# Reading a Binder Interface on an SseB Family Protein, One Mutation at a Time

At one edge of this site, a loop of the target carries an aspartate, a negative charge that a binder can answer with a positive one. The target is an SseB family protein from Streptacidiphilus, and the sequence shown may be one domain of it. The binder is a minibinder of 64 residues. Its structures and the effects of its mutations are all computed from modelled interfaces; none has been measured in a laboratory.

Target sequence: MYAGRTAPGCLMDTFRRAVLLCPTEDREPLAVDDRGITWLLAFTTPAALARWAVARGDGAAPWEFARIDGARLLDVAAPEAGSPCGVAVDVGSDRPLLLPPVRGIVPDRVAVDEKNGAIAARRRVGL

Starting binder sequence: MSLEELTSFSLEETLEFYRFYKERLRKRKDVSPEGRERAERAFENAMKAAREAHSGQGFLGFKF

Predicted complex (target, then binder):
């Protein structure tokens, strides 16, 4: 049985090795908040980024972007958000992928399903 | 899988990806009741966002 045609380990390995185009604002990766989750925006191709920019309706202003691999988005950028933060890939297309901030996707210390337990166990020795 | 395959997920495949992580949460015993509730809310909100994005409606306030 092809249970879960998405093989989560394969998907995550592929994403982590991929280089994504990430629009920036003030040289920081652009993020948007939705229902208590911060979403870093990432695009697989220049066409995908352009489609998003058009759908957004901000006019013709060009978007600055950075090339960031998926591992860095998940392991560095998302933890730096200071709030539950995932990555939204190719929004504005008919096949977006949203990677939520959970264990197995982002580091445990910033995952919503480990946050309190990990903090409580972190530094019991003289700190 | 390839990068192209990564961006060809249907809504059903996306929801199945989320179900995998929800099942992992269900089996864990090291999560407080509050942590479990936060994670369940996050999954529900992410699934709702995915449904909106796939329908071409207002994901993050954008028209698609």
């Amino acid at each position: 049985m092809y249970a879960g045609r998405t093989a989560p380990g394969c998907l995550m390995d592929t994403f982590r090795r991929a280089v994504l185009l990430c629009p920036t604002e003030d040289r920081e990766p652009l993020a948007v908040d939705d229902r208590g989750i911060t979403w870093l925006l990432a695009f697989t191709t220049p066409a995908a980024l352009a489609r998003w920019a058009v759908a957004r309706g901000d006019g013709a202003a060009p978007w600055e972007f950075a090339r960031i691999d998926g591992a860095r988005l998940l392991d560095v950028a998302a933890p730096e958000a200071g709030s539950p933060c995932g990555v939204a890939v190719d929004v504005g297309s008919d096949r977006p992928l949203l990677l939520p901030p959970v264990r197995g996707i982002v580091p445990d210390r910033v995952a919503v399903d480990e946050k309190n337990g990990a903090i409580a166990a972190r530094r019991r020795v003289g700190l | 899988m390839s990068l192209e395959e990564l961006t060809s997920f249907s809504l059903e495949e996306t929801l199945e990806f989320y179900r995998f992580y929800k099942e992992r949460l269900r089996k864990r015993k090291d999560v407080s009741p509050e942590g479990r509730e936060r994670a369940e809310r996050a999954f529900e909100n992410a699934m709702k966002a995915a449904r909106e994005a796939h329908s071409g409606q207002g994901f993050l306030g954008f028209k698609f």

That aspartate is the target's Asp113. In the starting model, the binder's Arg28 forms a salt bridge with it. Elsewhere the site is mostly greasy: the binder's Phe17 lies against the target's Pro8, Leu11, Met12 and Leu99, while its Phe59 meets Val91 and Leu98. Each step below tries one mutation on the current lead, which at first is the starting design. Try to guess each answer before reading it.

## The C-terminal tail and the third helix

Step 1. Does mutating phenylalanine 62 to isoleucine strengthen how the binder holds onto the target?

Result: No, binding is predicted to stay roughly where it was, and the current lead is unchanged. Position 62 is in the binder's C-terminal loop. Neither the phenylalanine nor the isoleucine has a steady contact with the target in these models. Swapping one nonpolar side chain for another probably matters little where neither is engaged.

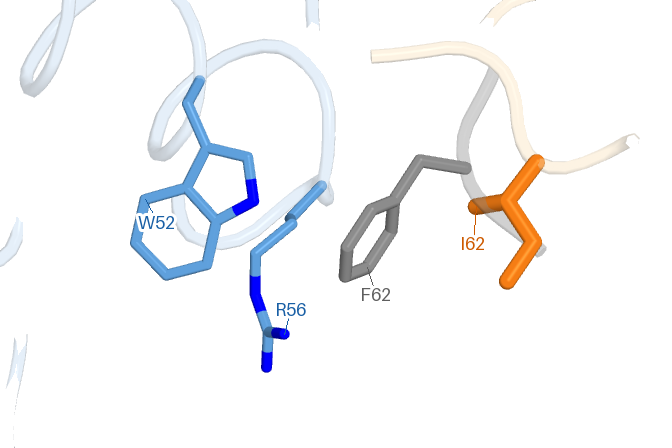
Close-up of phenylalanine 62 to isoleucine, with the old side chain gray, the new one orange and the target's Trp52 and Arg56 blue. Each close-up shows one of several predicted models, with close polar atoms joined by dashes; a bond that most other predictions lack is treated as absent in the text.

Step 2. Assume glycine 35 to serine were introduced. Is binding to the target predicted to drop?

Result: No, it is predicted to stay level, so the current lead stands. Residue 35 is in the binder's third helix, where glycine only grazes the target's Val112 and Asp113. Serine makes similarly light contact with Val112, Glu114 and Gly117. The small hydroxyl group appears to add little. Other contacts shift too: the binder's Ala39 gains Val112, while its Phe17 loses Met12.

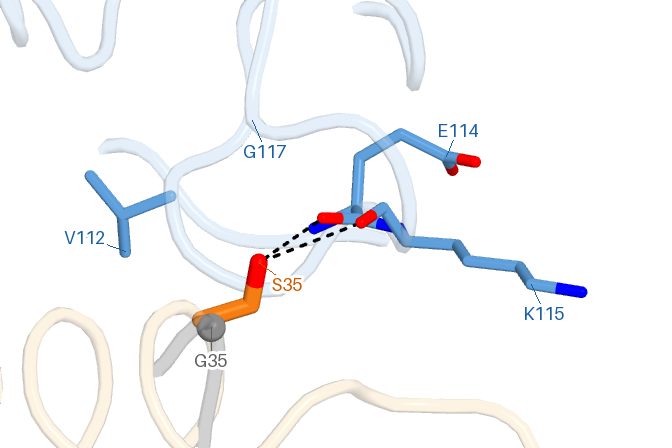
Close-up of glycine 35 to serine, with the target's Val112, Glu114, Lys115 and Gly117.

## The second helix beside Thr6 and Pro8

Step 3. Should I expect glutamate 13 to aspartate to leave binding to the target intact, or change it?

Result: Leave it intact, according to the prediction; the lead does not change. Glutamate 13, in the binder's second helix, rests against the target's Thr6. Aspartate has the same charge but is one carbon shorter, which may be why that contact disappears. The model also loses the salt bridge from the binder's Arg28 to the target's Asp113, yet the predicted binding holds.

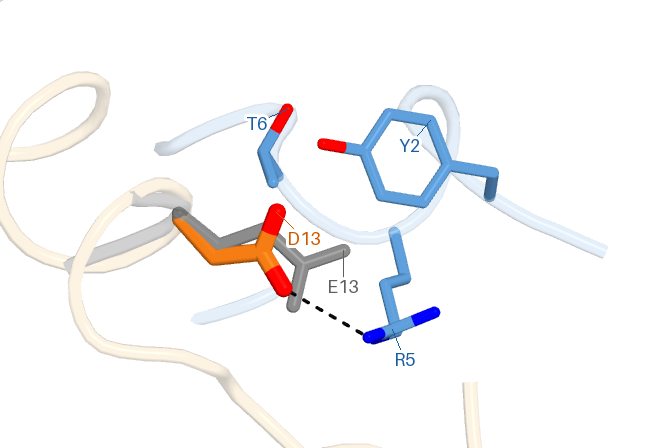
Close-up of glutamate 13 to aspartate, with the target's Tyr2, Arg5 and Thr6.

Step 4. With respect to the target, would you kindly let me know whether the phenylalanine 20 to tyrosine variant is predicted to be an improvement on the current lead?

Result: No, it is predicted to be roughly equal, and the lead carries on as before. Residue 20 is in the binder's second helix, against the target's Pro8. Tyrosine keeps that contact, plausibly because it retains the aromatic ring. Its added hydroxyl gains no recorded partner on the target.

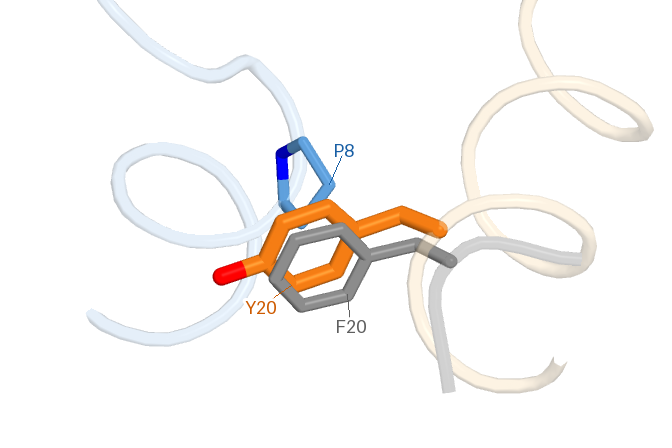
Close-up of phenylalanine 20 to tyrosine, with the target's Pro8.

## The first loop and the first helix

Step 5. Does serine 10 to phenylalanine strengthen how the binder holds onto the target?

Result: No, binding is predicted to get weaker, so the mutation is dropped. Serine 10 is in the loop after the binder's first helix and only brushes the target's Arg95. Phenylalanine makes fuller contact with that arginine, but the binder's Met1 loses its contact with the target's Cys10. One possible reason for the decline is that the bulky ring is hard to accommodate here.

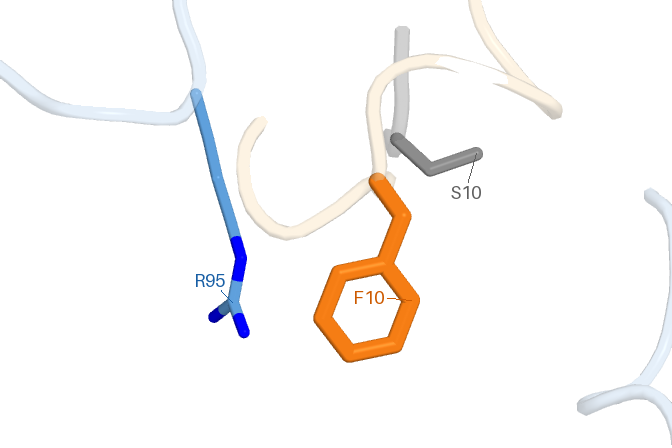
Close-up of serine 10 to phenylalanine, with the target's Arg95.

Step 6. Assume leucine 6 to alanine were introduced. Is binding to the target predicted to drop?

Result: No, it is predicted to stay level, and the current lead is kept. Leucine 6, in the binder's first helix, sits against the target's Leu11 and Phe15. The smaller alanine touches Leu11 and Thr14 only lightly. Meanwhile the binder's Leu3 gains contacts with the target's Phe15 and Leu20, which may help offset the loss.

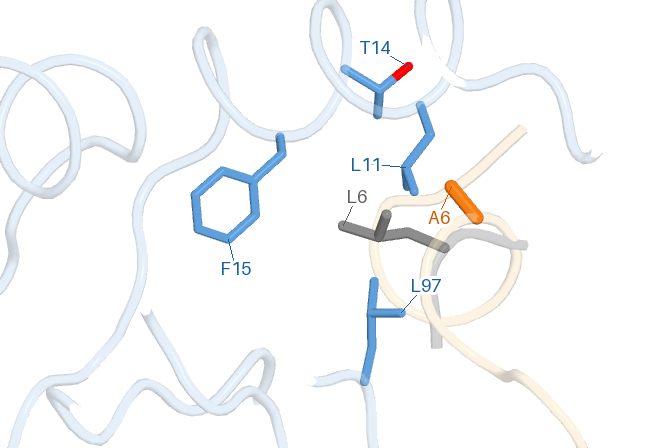
Close-up of leucine 6 to alanine, with the target's Leu11, Thr14, Phe15 and Leu97.

## From the third helix to the tail and back to Arg95

Step 7. Should I expect glutamate 52 to aspartate to leave binding to the target intact, or change it?

Result: Leave it intact, as far as the models predict, with no change of lead. Position 52 is in the binder's third helix, and neither acidic side chain has a steady contact with the target. The mutation keeps the charge and only shortens the side chain, so a quiet outcome is unsurprising.

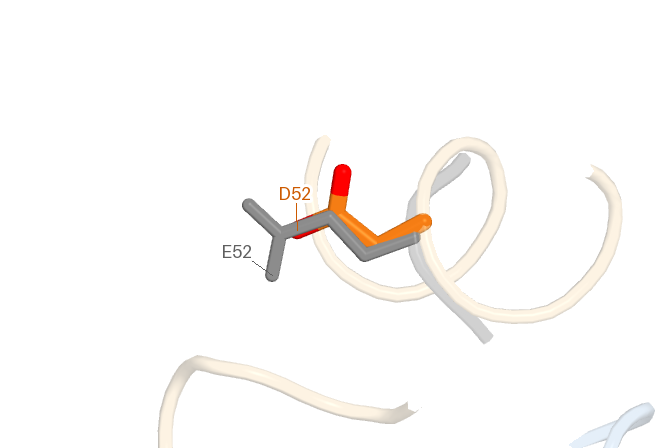
Close-up of glutamate 52 to aspartate, with the old binder laid onto the new pose; no target residue is close enough to be drawn.

Step 8. With respect to the target, would you kindly let me know whether the phenylalanine 62 to leucine variant is predicted to be an improvement on the current lead?

Result: No, the two are predicted to be roughly equal, and the lead stays put. This is the tail position from step 1. Leucine just reaches the target's Asp34, an acidic residue that offers a nonpolar side chain little. Nearby, the binder's Phe59 trades the target's Val91 for Ala55.

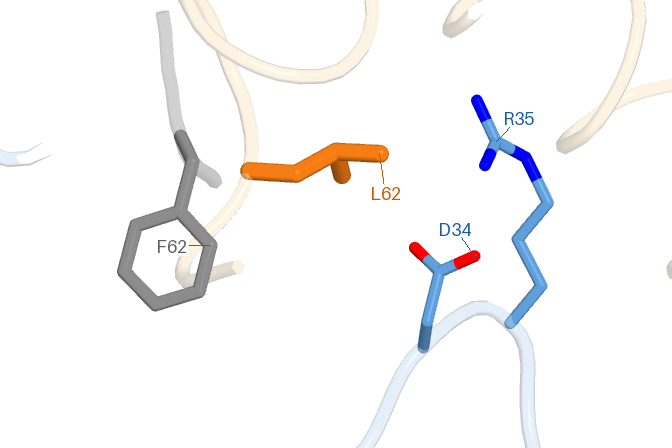
Close-up of phenylalanine 62 to leucine, with the old binder laid onto the new pose and the target's Asp34 and Arg35.

Step 9. Does serine 10 to tyrosine strengthen how the binder holds onto the target?

Result: No, binding is predicted to weaken, and the current lead remains. Tyrosine lies against the target's Arg95 and also hydrogen-bonds to it, an interaction the phenylalanine of step 5 lacked. Even so, the binder's Phe9 loses its backbone hydrogen bond to Arg95, and its Glu13 loses Thr6. Both aromatic mutations fare worse here, so their shared bulk is a reasonable suspect.

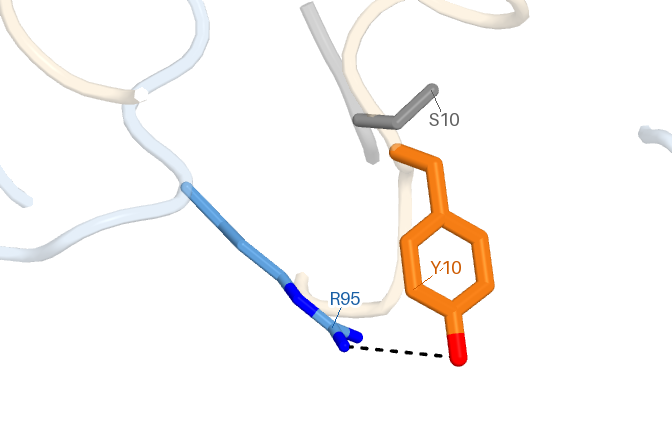
Close-up of serine 10 to tyrosine, with the target's Arg95.

## Along the third helix

Step 10. Assume alanine 39 to lysine were introduced. Is binding to the target predicted to drop?

Result: Yes, it is predicted to drop, and the lead is unchanged. Alanine 39, in the binder's third helix, rests against the target's Asp113. Lysine keeps that contact, but the model shows no salt bridge despite the opposite charges. A long charged side chain may therefore cost more here than it returns. The binder's Phe17 also loses the target's Met12.

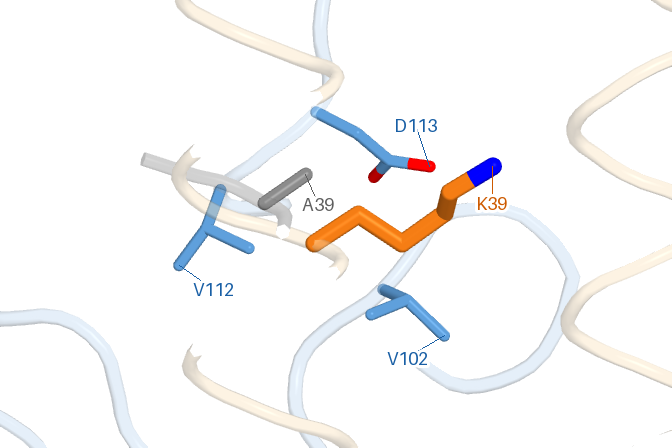
Close-up of alanine 39 to lysine, with the target's Val102, Val112 and Asp113.

Step 11. Should I expect alanine 53 to threonine to leave binding to the target intact, or change it?

Result: Change it, for the worse, by prediction; the lead stays as it is. Residue 53, further along the same helix, touches the target's Pro96 both before and after. The neighbouring His54 even gains a hydrogen bond to the backbone of the target's Asp94, while the binder's Glu13 loses Thr6. These contacts do not clearly explain the decline.

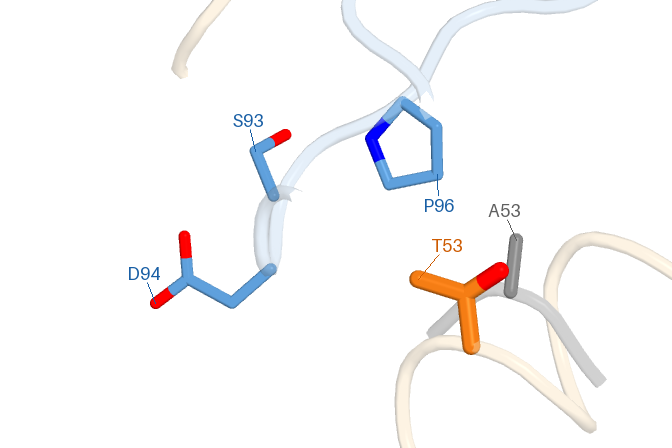
Close-up of alanine 53 to threonine, with the target's Ser93, Asp94 and Pro96.

Step 12. With respect to the target, would you kindly let me know whether the arginine 38 to leucine variant is predicted to be an improvement on the current lead?

Result: Yes, it is predicted to be an improvement, and this variant becomes the current lead. Arginine 38, in the third helix, only skims the target's Val112. Leucine settles firmly against it, as a nonpolar side chain plausibly should beside a valine. The binder's Arg41 also gains a hydrogen bond to the backbone of the target's Arg35, and its Ala42 meets Trp39.

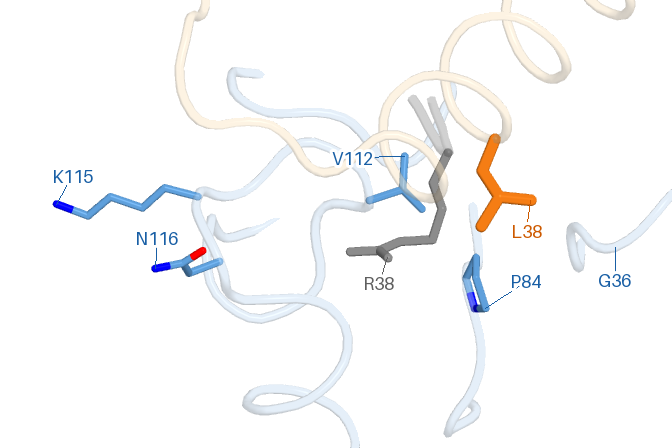
Close-up of arginine 38 to leucine, with the target's Gly36, Pro84, Val112, Lys115 and Asn116.

## The first loop and the N-terminus

Step 13. Does phenylalanine 9 to isoleucine strengthen how the binder holds onto the target?

Result: No, binding is predicted to remain about where it was, so leucine 38 stays in the lead without this mutation. Phenylalanine 9, in the binder's first loop, touches the target's Leu11, and its backbone hydrogen-bonds to Arg95. With isoleucine, both are gone and the target's Thr6 is contacted instead. The contacts alone would suggest a loss, so they do not explain the level result.

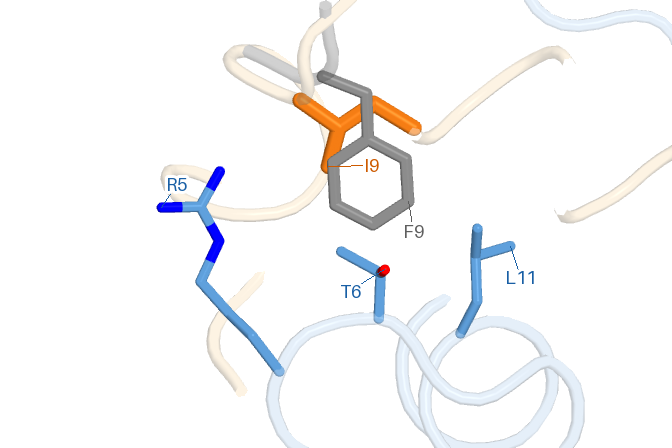
Close-up of phenylalanine 9 to isoleucine, with the target's Arg5, Thr6 and Leu11.

Step 14. Assume phenylalanine 9 to methionine were introduced. Is binding to the target predicted to drop?

Result: No, it is predicted to rise, and the variant with leucine 38 and methionine 9 is now the current lead. Methionine, nonpolar but not aromatic, keeps both the contact with the target's Leu11 and the backbone hydrogen bond to Arg95. Since the listed contacts are the same before and after, they do not account for the gain.

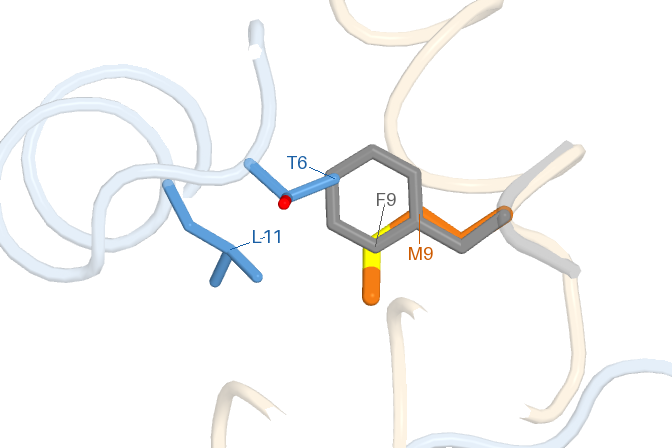
Close-up of phenylalanine 9 to methionine, with the target's Thr6 and Leu11.

Step 15. Should I expect methionine 1 to glutamine to leave binding to the target intact, or change it?

Result: Leave it intact, on the prediction, and the lead is retained. Methionine 1, at the start of the binder, touches the target's Arg5, Cys10, Leu11 and Thr14, with a backbone hydrogen bond to Thr14. The polar glutamine gives these up and only grazes Arg17. Why so many lost contacts carry no predicted penalty is unclear.

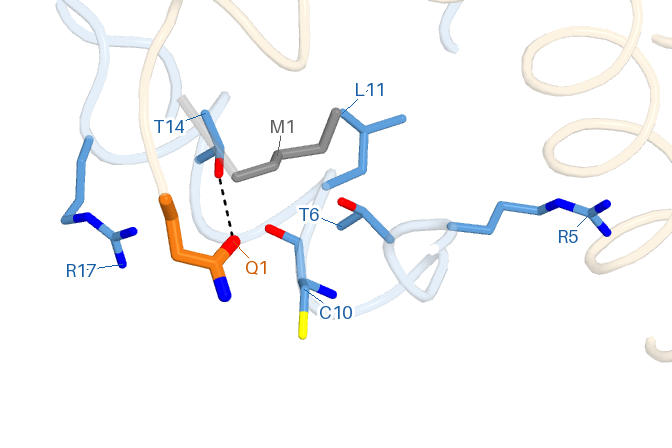
Close-up of methionine 1 to glutamine, with the target's Arg5, Thr6, Cys10, Leu11, Thr14 and Arg17.

## The greasy center around Leu11

Step 16. With respect to the target, would you kindly let me know whether the phenylalanine 17 to proline variant is predicted to be an improvement on the current lead?

Result: No, it is predicted to be a step backward, and the lead is unchanged. Phenylalanine 17, in the binder's second helix, spans the target's Pro8, Leu11, Met12, Leu97 and Leu99. Proline keeps only Leu11 and adds Thr6. The loss of a large aromatic surface is a likely reason. A new hydrogen bond from the binder's Glu16 to Thr6 does not rescue the prediction.

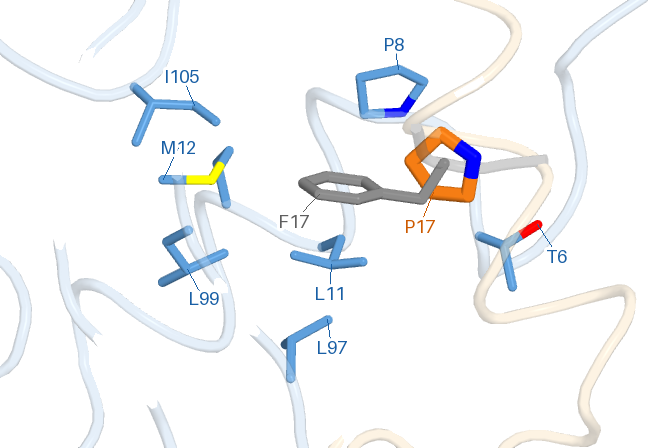
Close-up of phenylalanine 17 to proline, with the target's Thr6, Pro8, Leu11, Met12, Leu97, Leu99 and Ile105.

Step 17. Does leucine 6 to isoleucine strengthen how the binder holds onto the target?

Result: No, binding is predicted to hold roughly steady, and the lead keeps its leucine. In the first helix, leucine 6 now touches the target's Leu11, Thr14, Phe15 and Leu97; isoleucine retains the first two. Like the alanine of step 6, it loses contact without a clear predicted cost, which suggests that this position is tolerant.

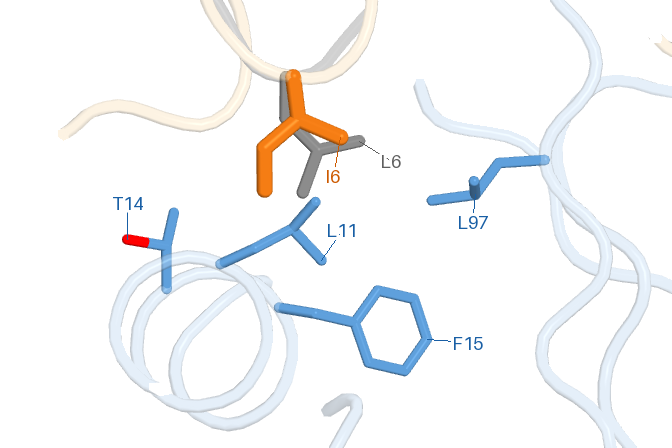
Close-up of leucine 6 to isoleucine, with the target's Leu11, Thr14, Phe15 and Leu97.

## The second helix beside Asp113

Step 18. Assume leucine 25 to phenylalanine were introduced. Is binding to the target predicted to drop?

Result: No, it is predicted to rise, and this variant takes over as the current lead. Leucine 25, in the binder's second helix, barely meets the target's Asp113, whereas phenylalanine makes firm contact. The larger side chain probably helps by covering more of the target. The binder's Leu38 also gains Gly36, although its Tyr18 loses Leu98.

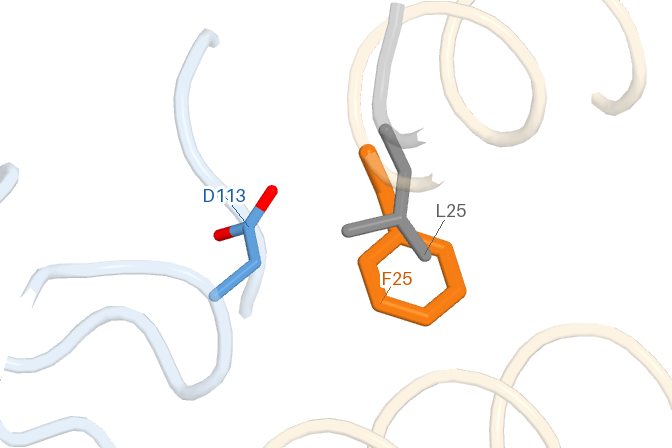
Close-up of leucine 25 to phenylalanine, with the target's Asp113.

## The finished interface

The best design overall carries three mutations: phenylalanine 9 to methionine, leucine 25 to phenylalanine and arginine 38 to leucine. Together they are predicted to bind far better than the starting design.

Final binder sequence: MSLEELTSMSLEETLEFYRFYKERFRKRKDVSPEGRELAERAFENAMKAAREAHSGQGFLGFKF

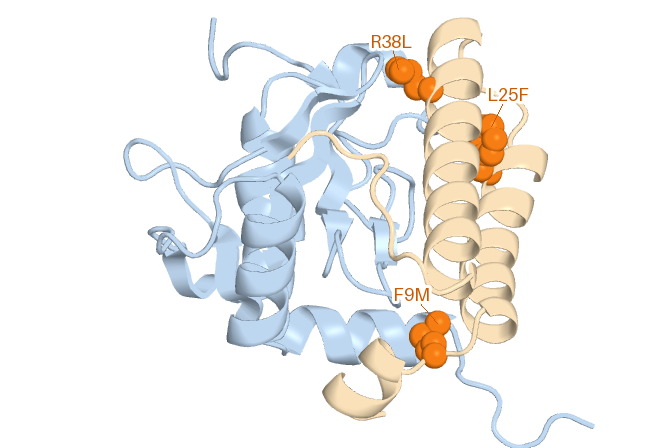
The whole final complex, with the target pale blue, the binder pale orange, and the side chains that differ from the start shown as orange spheres.

## What this target wants from a binder

The predictions favor a broad nonpolar face with a few polar anchors at its edges. At the center, the binder's position 17 wants a large aromatic side chain against the target's Pro8, Leu11, Met12, Leu97 and Leu99; proline is predicted to be costly there. Position 20 accepts either phenylalanine or tyrosine against Pro8.

Position 38 favors leucine over arginine beside Val112, and position 25 favors phenylalanine over leucine beside Asp113. Position 9 favors methionine, though the contacts do not say why. In the final model, the binder's Arg28 pairs with the target's Glu114, and its His54 hydrogen-bonds to Arg95. Neither was mutated, so their value remains untested.

Avoid bulky aromatics at position 10, lysine at position 39 and threonine at position 53. An added contact, or even an added hydrogen bond, does not guarantee a better prediction. Positions 1 and 6 look tolerant of the changes tried, despite their many contacts. Position 62 looked tolerant too, but it was tested before the final model placed its phenylalanine against the target's Val91 and Leu98, so that lesson may not carry over.